# Redesigning a minibinder against a DUF261 family protein

The target was a DUF261 family protein from Spirochaetales.

Target sequence: MLSKQLIAKRIGASGCYFLSIVYHCEKRTGKQVDIIALYDKALTSGWIESDCFMVKPADMIAYLLGIDAKRVDVRHEDLNYKPKSNEMEITRYENRATGTTYAHFVCTKDGAVIYDPYGASSTVTNGKPVSKRIITIK

Starting binder: NKERALEILKRYLGSDGVELQAYDEFEGYYFIAFRFKGRYFLAVIDPNENVEVYAVHKSFVEHLKNHFEVN

Predicted starting complex, target first:
Amino acid sequence: MLSKQLIAKRIGASGCYFLSIVYHCEKRTGKQVDIIALYDKALTSGWIESDCFMVKPADMIAYLLGIDAKRVDVRHEDLNYKPKSNEMEITRYENRATGTTYAHFVCTKDGAVIYDPYGASSTVTNGKPVSKRIITIK
Amino acid sequence: NKERALEILKRYLGSDGVELQAYDEFEGYYFIAFRFKGRYFLAVIDPNENVEVYAVHKSFVEHLKNHFEVN
């Protein structure tokens, strides 16, 4: 049985995409999410793996927004894509050190980082954006 | 206990400038959400006193305060 403390560690260590989704959903609803309870729900529902690897982001977003999953699309886009008014943006940054690539997800808008799940990260500061994840609410 | 956990963390960081935000214990592990040099972190200290530190956003610490002991 997973403890709340182990859940907190897993989210803090590797949950940047998971937390980026939570950020957008919290901003849209005006309600704070219980991320410990969400992790449990998401893991048992198959939306994430144990390390917060996002498997079914649209299902998790639909749950958080209280809407039908058919209204939510999440897709990969290139850096040049500009979100429409019904879309929210998460940008993947990478910083390639010797023999290792460090990757990180942040919420962006109009070319600016509006939320970094790690506060301030060297991957954003020293790395470069490589792709976008676009959340569309239909 | 909290005092011991903070002692271990300060020794690891080489500094007393730790501002405790939230604290919990489970099965011999310590979990310390803290502010240090203007940034926020989660430390996890195992029963052998090995320390892992994760950089986090301030909002993550606020989420944890709903579940951990608040300082």

All structures and changes in binding described here were computed, not measured.

Variant 1. R39M/H67G changed two residues of the starting binder, which remained the parent until a variant improved on it. Arg39 had hydrogen-bonded to the backbone of target Ala120, while His67 bonded to target Asp34 and, through its backbone, Lys4, and lay against Ile36. Under these substitutions, predicted binding was far worse. No reliable complex emerged. Losing both polar side chains may have been responsible, but their effects could not be separated.

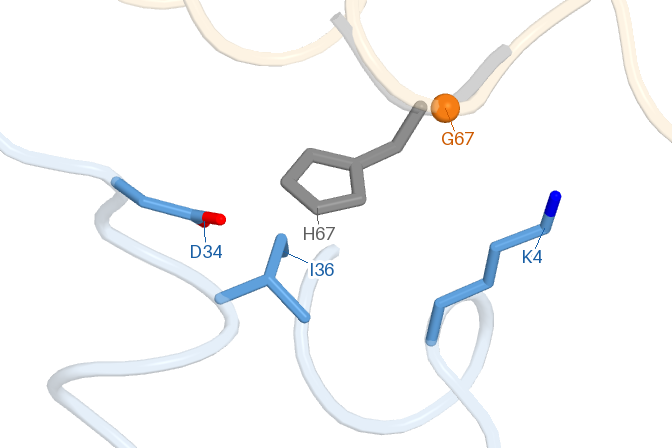
H67G beside target Lys4, Asp34 and Ile36, with the old side chain gray, the new residue orange and target residues blue. Here and below, any dashes link polar atoms that lie close in one sampled model; the description keeps to bonds found in a majority of the models.

Variant 2. F60V/E62L altered the binder's second helix, where Phe60 rested on target Ile11, Gly12, Leu19 and Ile35, and Glu62 grazed target Gln32. When modelled, the pair hurt binding badly. The binder could not be placed with confidence, perhaps because valine was too short to cover this hydrophobic patch.

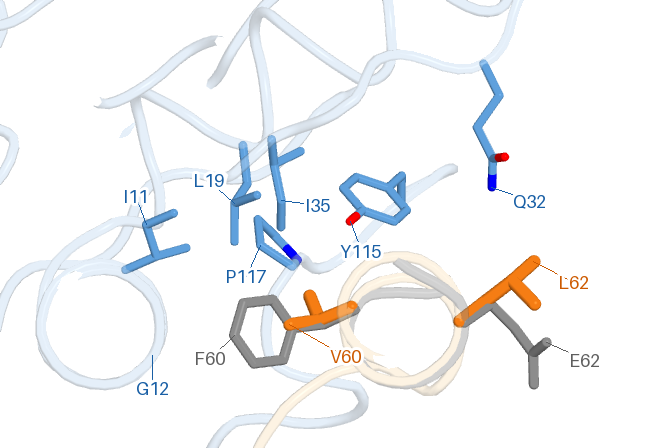
F60V/E62L with target residues including Ile11, Leu19, Gln32 and Ile35.

Variant 3. F31K replaced a ring on the binder's second strand that lay against target Gln5. In a word, the prediction was worse, and by a wide margin. No dependable binding geometry was found. A flexible, charged lysine was probably a poor stand-in for a flat, nonpolar surface.

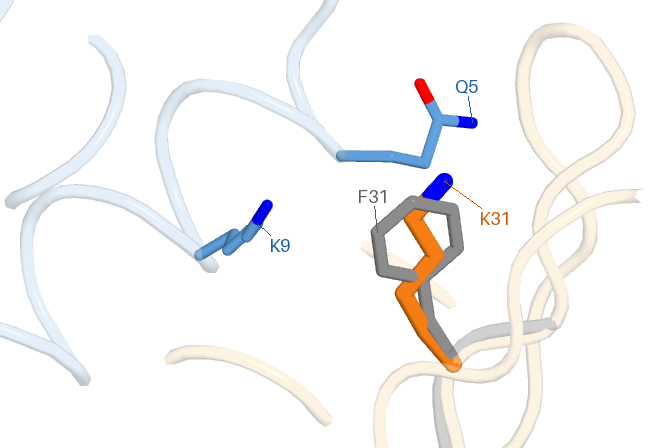
F31K, laid onto the parent's pose, near target Gln5 and Lys9.

Variant 4. H57W/H67D exchanged two binder histidines. His57, in a loop, touched target Tyr115, Pro117 and Gly119 and shared a backbone hydrogen bond with Pro117, while His67 bonded to target Asp34. Against the parent, this was predicted to be a far poorer binder. Its placement was uncertain. Tryptophan may have crowded the target loop, or aspartate may have repelled Asp34.

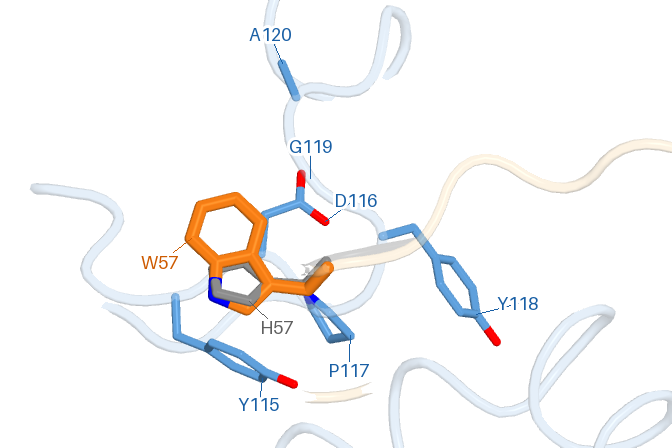
H57W beside target residues Tyr115 through Ala120.

Variant 5. F60A removed the binder ring that covered target Ile11, Gly12, Leu19 and Ile35. It made predicted binding far weaker. No convincing complex formed, and since this substitution stood alone, it suggested that the patch needed a large hydrophobic partner.

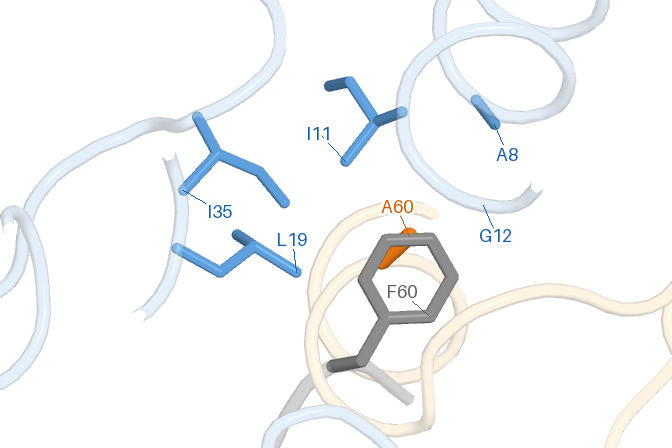
F60A facing target Ala8, Ile11, Gly12, Leu19 and Ile35.

Variant 6. E62N/F68Y changed binder Glu62, at the fringe of target Gln32, and Phe68, a loop residue resting on target Gln5 and Ala8. With this pair, modelled binding was much worse. There was no trustworthy pose to explain why, though the added hydroxyl or the lost charge could have contributed.

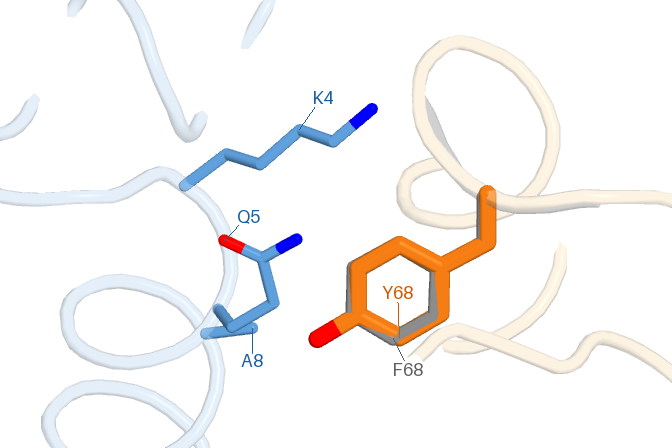
F68Y near target Lys4, Gln5 and Ala8.

Variant 7. F31Y/H57I added a hydroxyl to the binder ring beside target Gln5 and replaced the histidine lying along target Tyr115, Pro117 and Gly119. The calculation found that this greatly hurt binding. The binder's position was unresolved. Branched isoleucine may have fitted the target loop poorly, although the tyrosine could also have mattered.

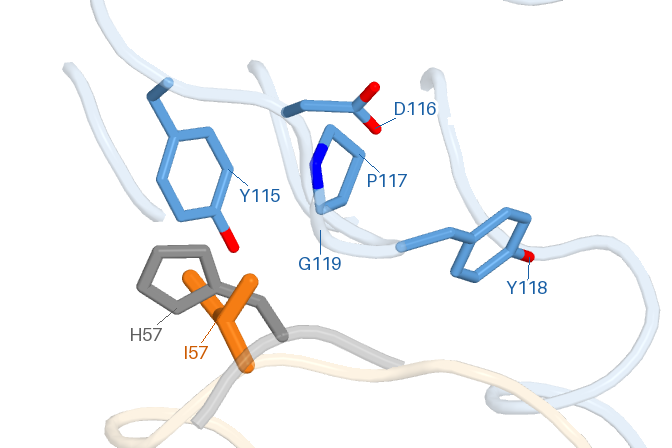
H57I beside target residues Tyr115 through Gly119.

Variant 8. V56L lengthened a binder loop residue that only brushed target Gly12, Pro117, Tyr118 and Gly119. The predicted verdict, in short, was far worse. Leucine made the same faint contacts, while binder Asp24 lost its salt bridge to target Lys4 and binder His63 its hydrogen bond to target Glu26. The extra bulk may have nudged the whole binder.

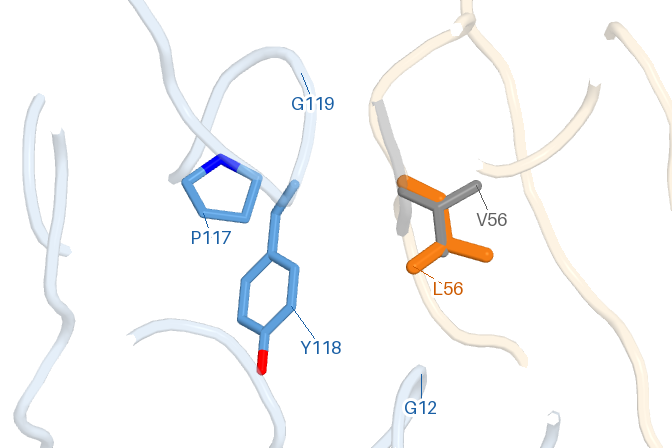
V56L near target Gly12, Pro117, Tyr118 and Gly119.

Variant 9. D24E extended an acid on the binder's first strand that formed a salt bridge with target Lys4 and a hydrogen bond with Gln5. Compared with the parent, the result was a poorer predicted binder. Glutamate kept the salt bridge and still touched Gln5, and binder Phe68 gained contact with Lys4, but the hydrogen bond disappeared. The longer side chain probably overshot that partner.

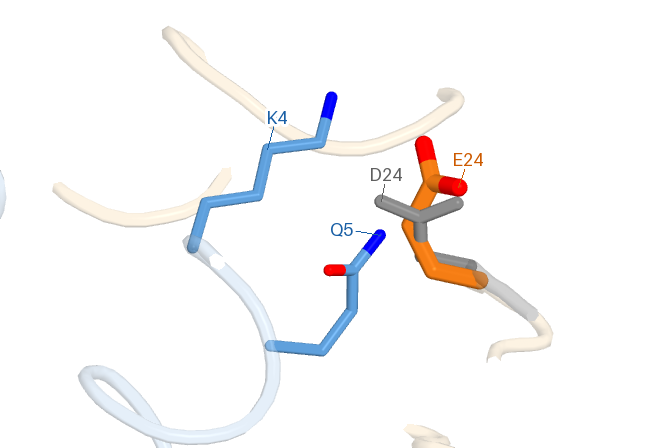
D24E with target Lys4 and Gln5.

Variant 10. F31R/A55L replaced the binder ring against target Gln5 and a fourth-strand alanine that skimmed target Gly12 and Tyr118. Together they made computed binding much weaker. The binder docked differently, with Arg31 pairing with target Asp34 and touching Ile36, and Leu55 meeting target Arg10 and bonding backbone to backbone with Ile11. These contacts apparently could not make up for the original arrangement.

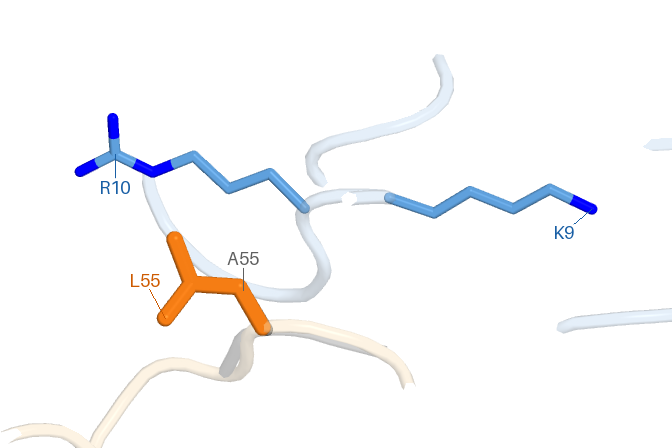
A55L near target Lys9 and Arg10, with the old binder laid onto the new pose.

Variant 11. F26L trimmed a residue on the binder's first strand that leaned on target Ser3 and Gln5. Under F26L, predicted binding was better, and this variant became the parent. Leucine kept the Gln5 contact and gave up Ser3. A smaller side chain may have sat more easily at this polar edge, but the contacts alone did not explain the gain.

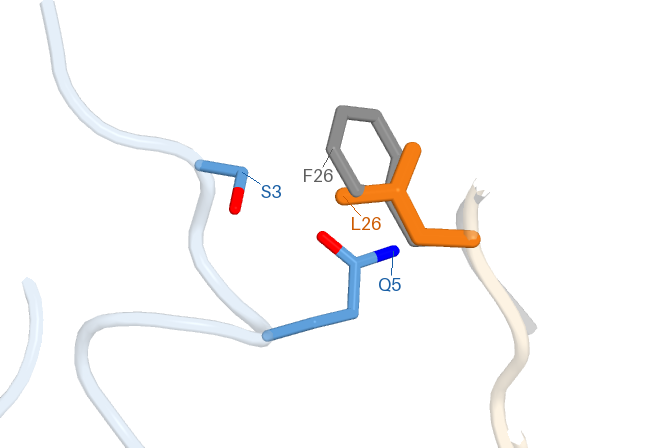
F26L beside target Ser3 and Gln5.

Variant 12. D24E/E25D swapped neighboring binder acids: Asp24, the partner of target Lys4 and Gln5, and Glu25, which scarcely reached Gln5. On evaluation, the swap hurt predicted binding. Glu24 again kept the salt bridge but lost the hydrogen bond. Neither a new bond from the Asp25 backbone to Gln5 nor binder Phe68 reaching Lys4 seemed to compensate.

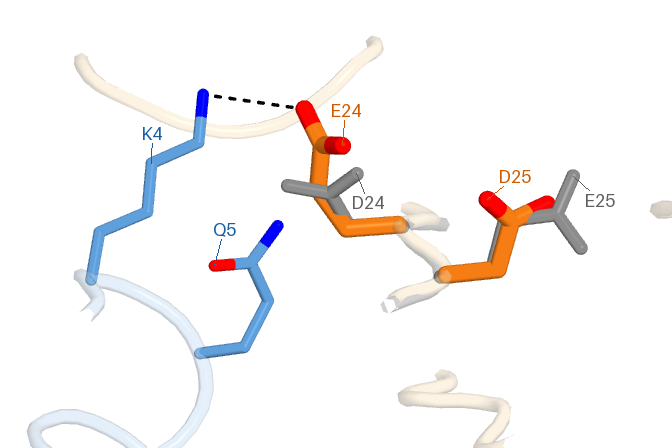
D24E/E25D with target Lys4 and Gln5.

Variant 13. V56E put a charge in the binder loop, where valine had lightly touched target Gly12 and Pro117 through Gly119. Put briefly, the prediction was much worse. Glutamate pressed against target Tyr118 and Gly119, and binder Ala55 also met Tyr118. However, binder Arg39 and His57 lost their hydrogen bonds to the target backbone, and binder Tyr54 left target Lys9. As with leucine, a larger residue here seemed to displace contacts elsewhere.

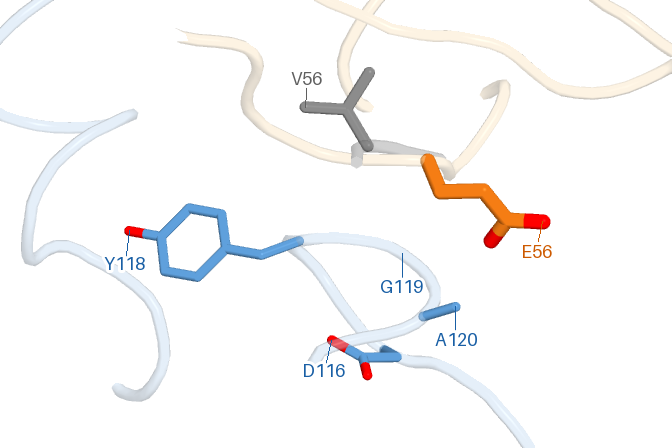
V56E near target Asp116, Tyr118, Gly119 and Ala120, with the old binder laid onto the new pose.

Variant 14. E52A removed the carboxylate on the binder's fourth strand that formed a salt bridge with target Lys9. Relative to the parent, it was expected to leave a far poorer binder. No credible complex was obtained, suggesting that this charge pair helped anchor the interface.

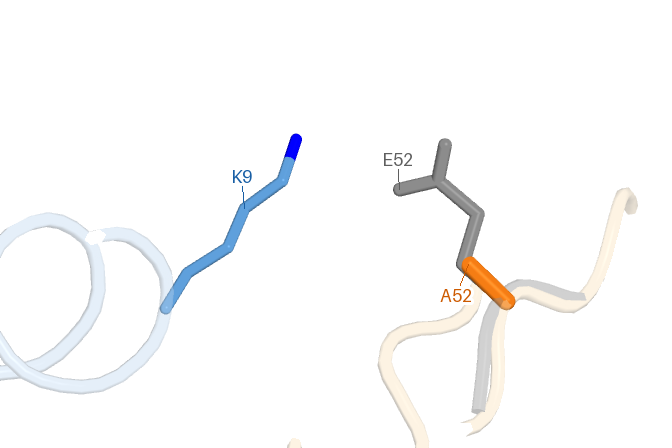
E52A, laid onto the parent's pose, opposite target Lys9.

Variant 15. D24S/H63N shortened two binder residues. Asp24 had engaged target Lys4 and Gln5, while His63, on the second helix, bonded to target Glu26 and the Val33 backbone and touched Gln32 and Ile35. The pair made predicted binding stronger and joined F26L in the parent. Ser24 kept the Gln5 hydrogen bond without the salt bridge, and Asn63 bonded to the backbones of both Val33 and Ile35. Binder Leu42 and Phe60 gained contact with target Ala8, and binder Leu64 with target Ile36, while binder Tyr54 and Phe68 left target Lys9 and Ala8, respectively. Shorter polar residues may have let the nonpolar surfaces settle closer, though neither substitution could be credited alone.

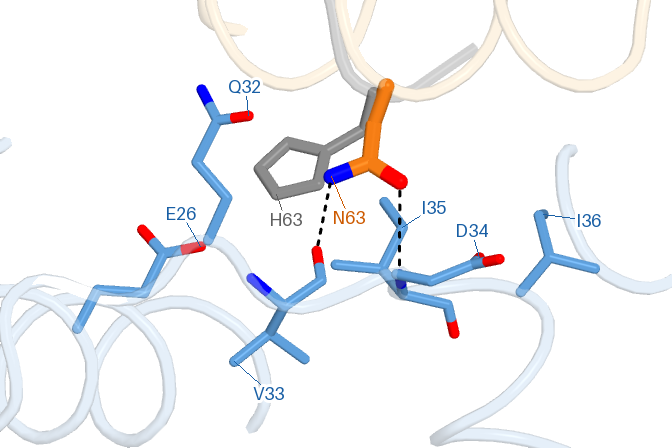
H63N with target Glu26 and Gln32 through Ile36.

Variant 16. H57P replaced the binder histidine that lay along target Tyr115, Pro117 and Gly119. With proline, modelled binding was far worse. The new residue touched target Leu19, Tyr115 and Pro117, but the backbone bond to Pro117 vanished, plausibly because proline has no amide hydrogen to donate. Among other shifts, binder Arg39 gained a bond to the target Tyr118 backbone, and binder His67 lost its bond to target Lys4.

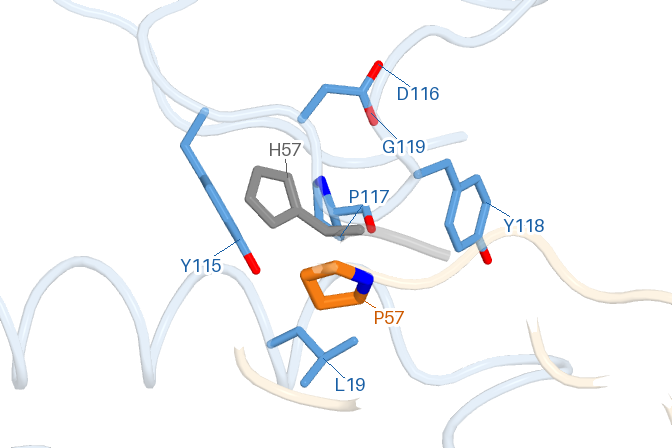
H57P near target Leu19 and Tyr115 through Gly119.

Variant 17. S59N enlarged a residue on the binder's second helix that just reached target Tyr115. In the model, it neither helped nor hurt binding appreciably, and the parent was kept. Asparagine lay against Tyr115 and hydrogen-bonded to it, perhaps only repaying the cost of displacing water.

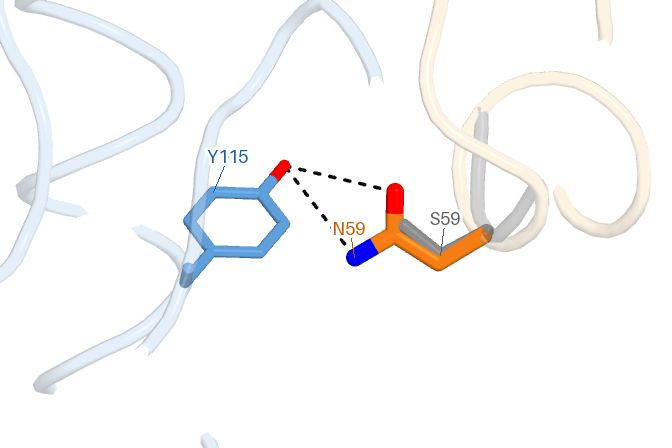
S59N beside target Tyr115.

Variant 18. R39K/H67L changed the binder's third-strand arginine, bonded to the target Ala120 backbone, and the histidine contacting target Lys4, Asp34 and Ile36. Against the parent, this was predicted to be a much poorer binder. Lys39 hardly reached Ala120, and Leu67 retained the Lys4 and Ile36 contacts but lost Asp34. Binder Leu42 and Leu64 also lost packing, and binder Asn63 its bond to target Val33. Keeping charge at one position and bulk at the other apparently did not replace the side-chain hydrogen bonds, though either substitution could have dominated.

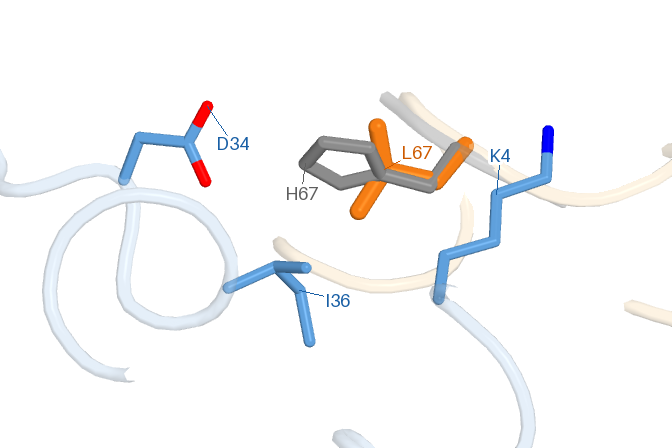
H67L near target Lys4, Asp34 and Ile36.

The best design was variant 15, which carried D24S/F26L/H63N. It was predicted to bind far better than the starting binder, with a confidently modelled interface.

Final binder: NKERALEILKRYLGSDGVELQAYSELEGYYFIAFRFKGRYFLAVIDPNENVEVYAVHKSFVENLKNHFEVN

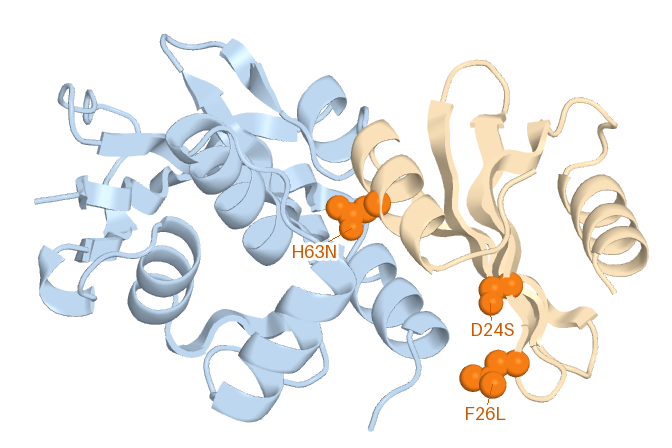
The final complex, with the target pale blue, the binder pale orange and side chains that differ from the start as orange spheres.

For this target, the predictions favored a large hydrophobic residue at binder position 60, covering target Ala8, Ile11, Gly12 and Ile35, with binder Leu42 and Leu64 alongside. They also favored an acid at position 52 for target Lys9, phenylalanine at 31 and leucine at 26 against target Gln5, and histidine at 57 with its backbone free to bond to target Pro117. Evidence from paired substitutions supported short polar residues at binder positions 24 and 63, hydrogen-bonding to target Gln5 and the Val33 and Ile35 backbones, and keeping binder Arg39, His67 and Phe68.

On the binder, the predictions argued against shrinking position 60, removing the charge at 52, or introducing a positive charge at 31, glutamate at 24, proline at 57 or a larger residue at 56. They favored side chains that fitted without disturbing these anchors, since an added contact alone was no guarantee of improvement.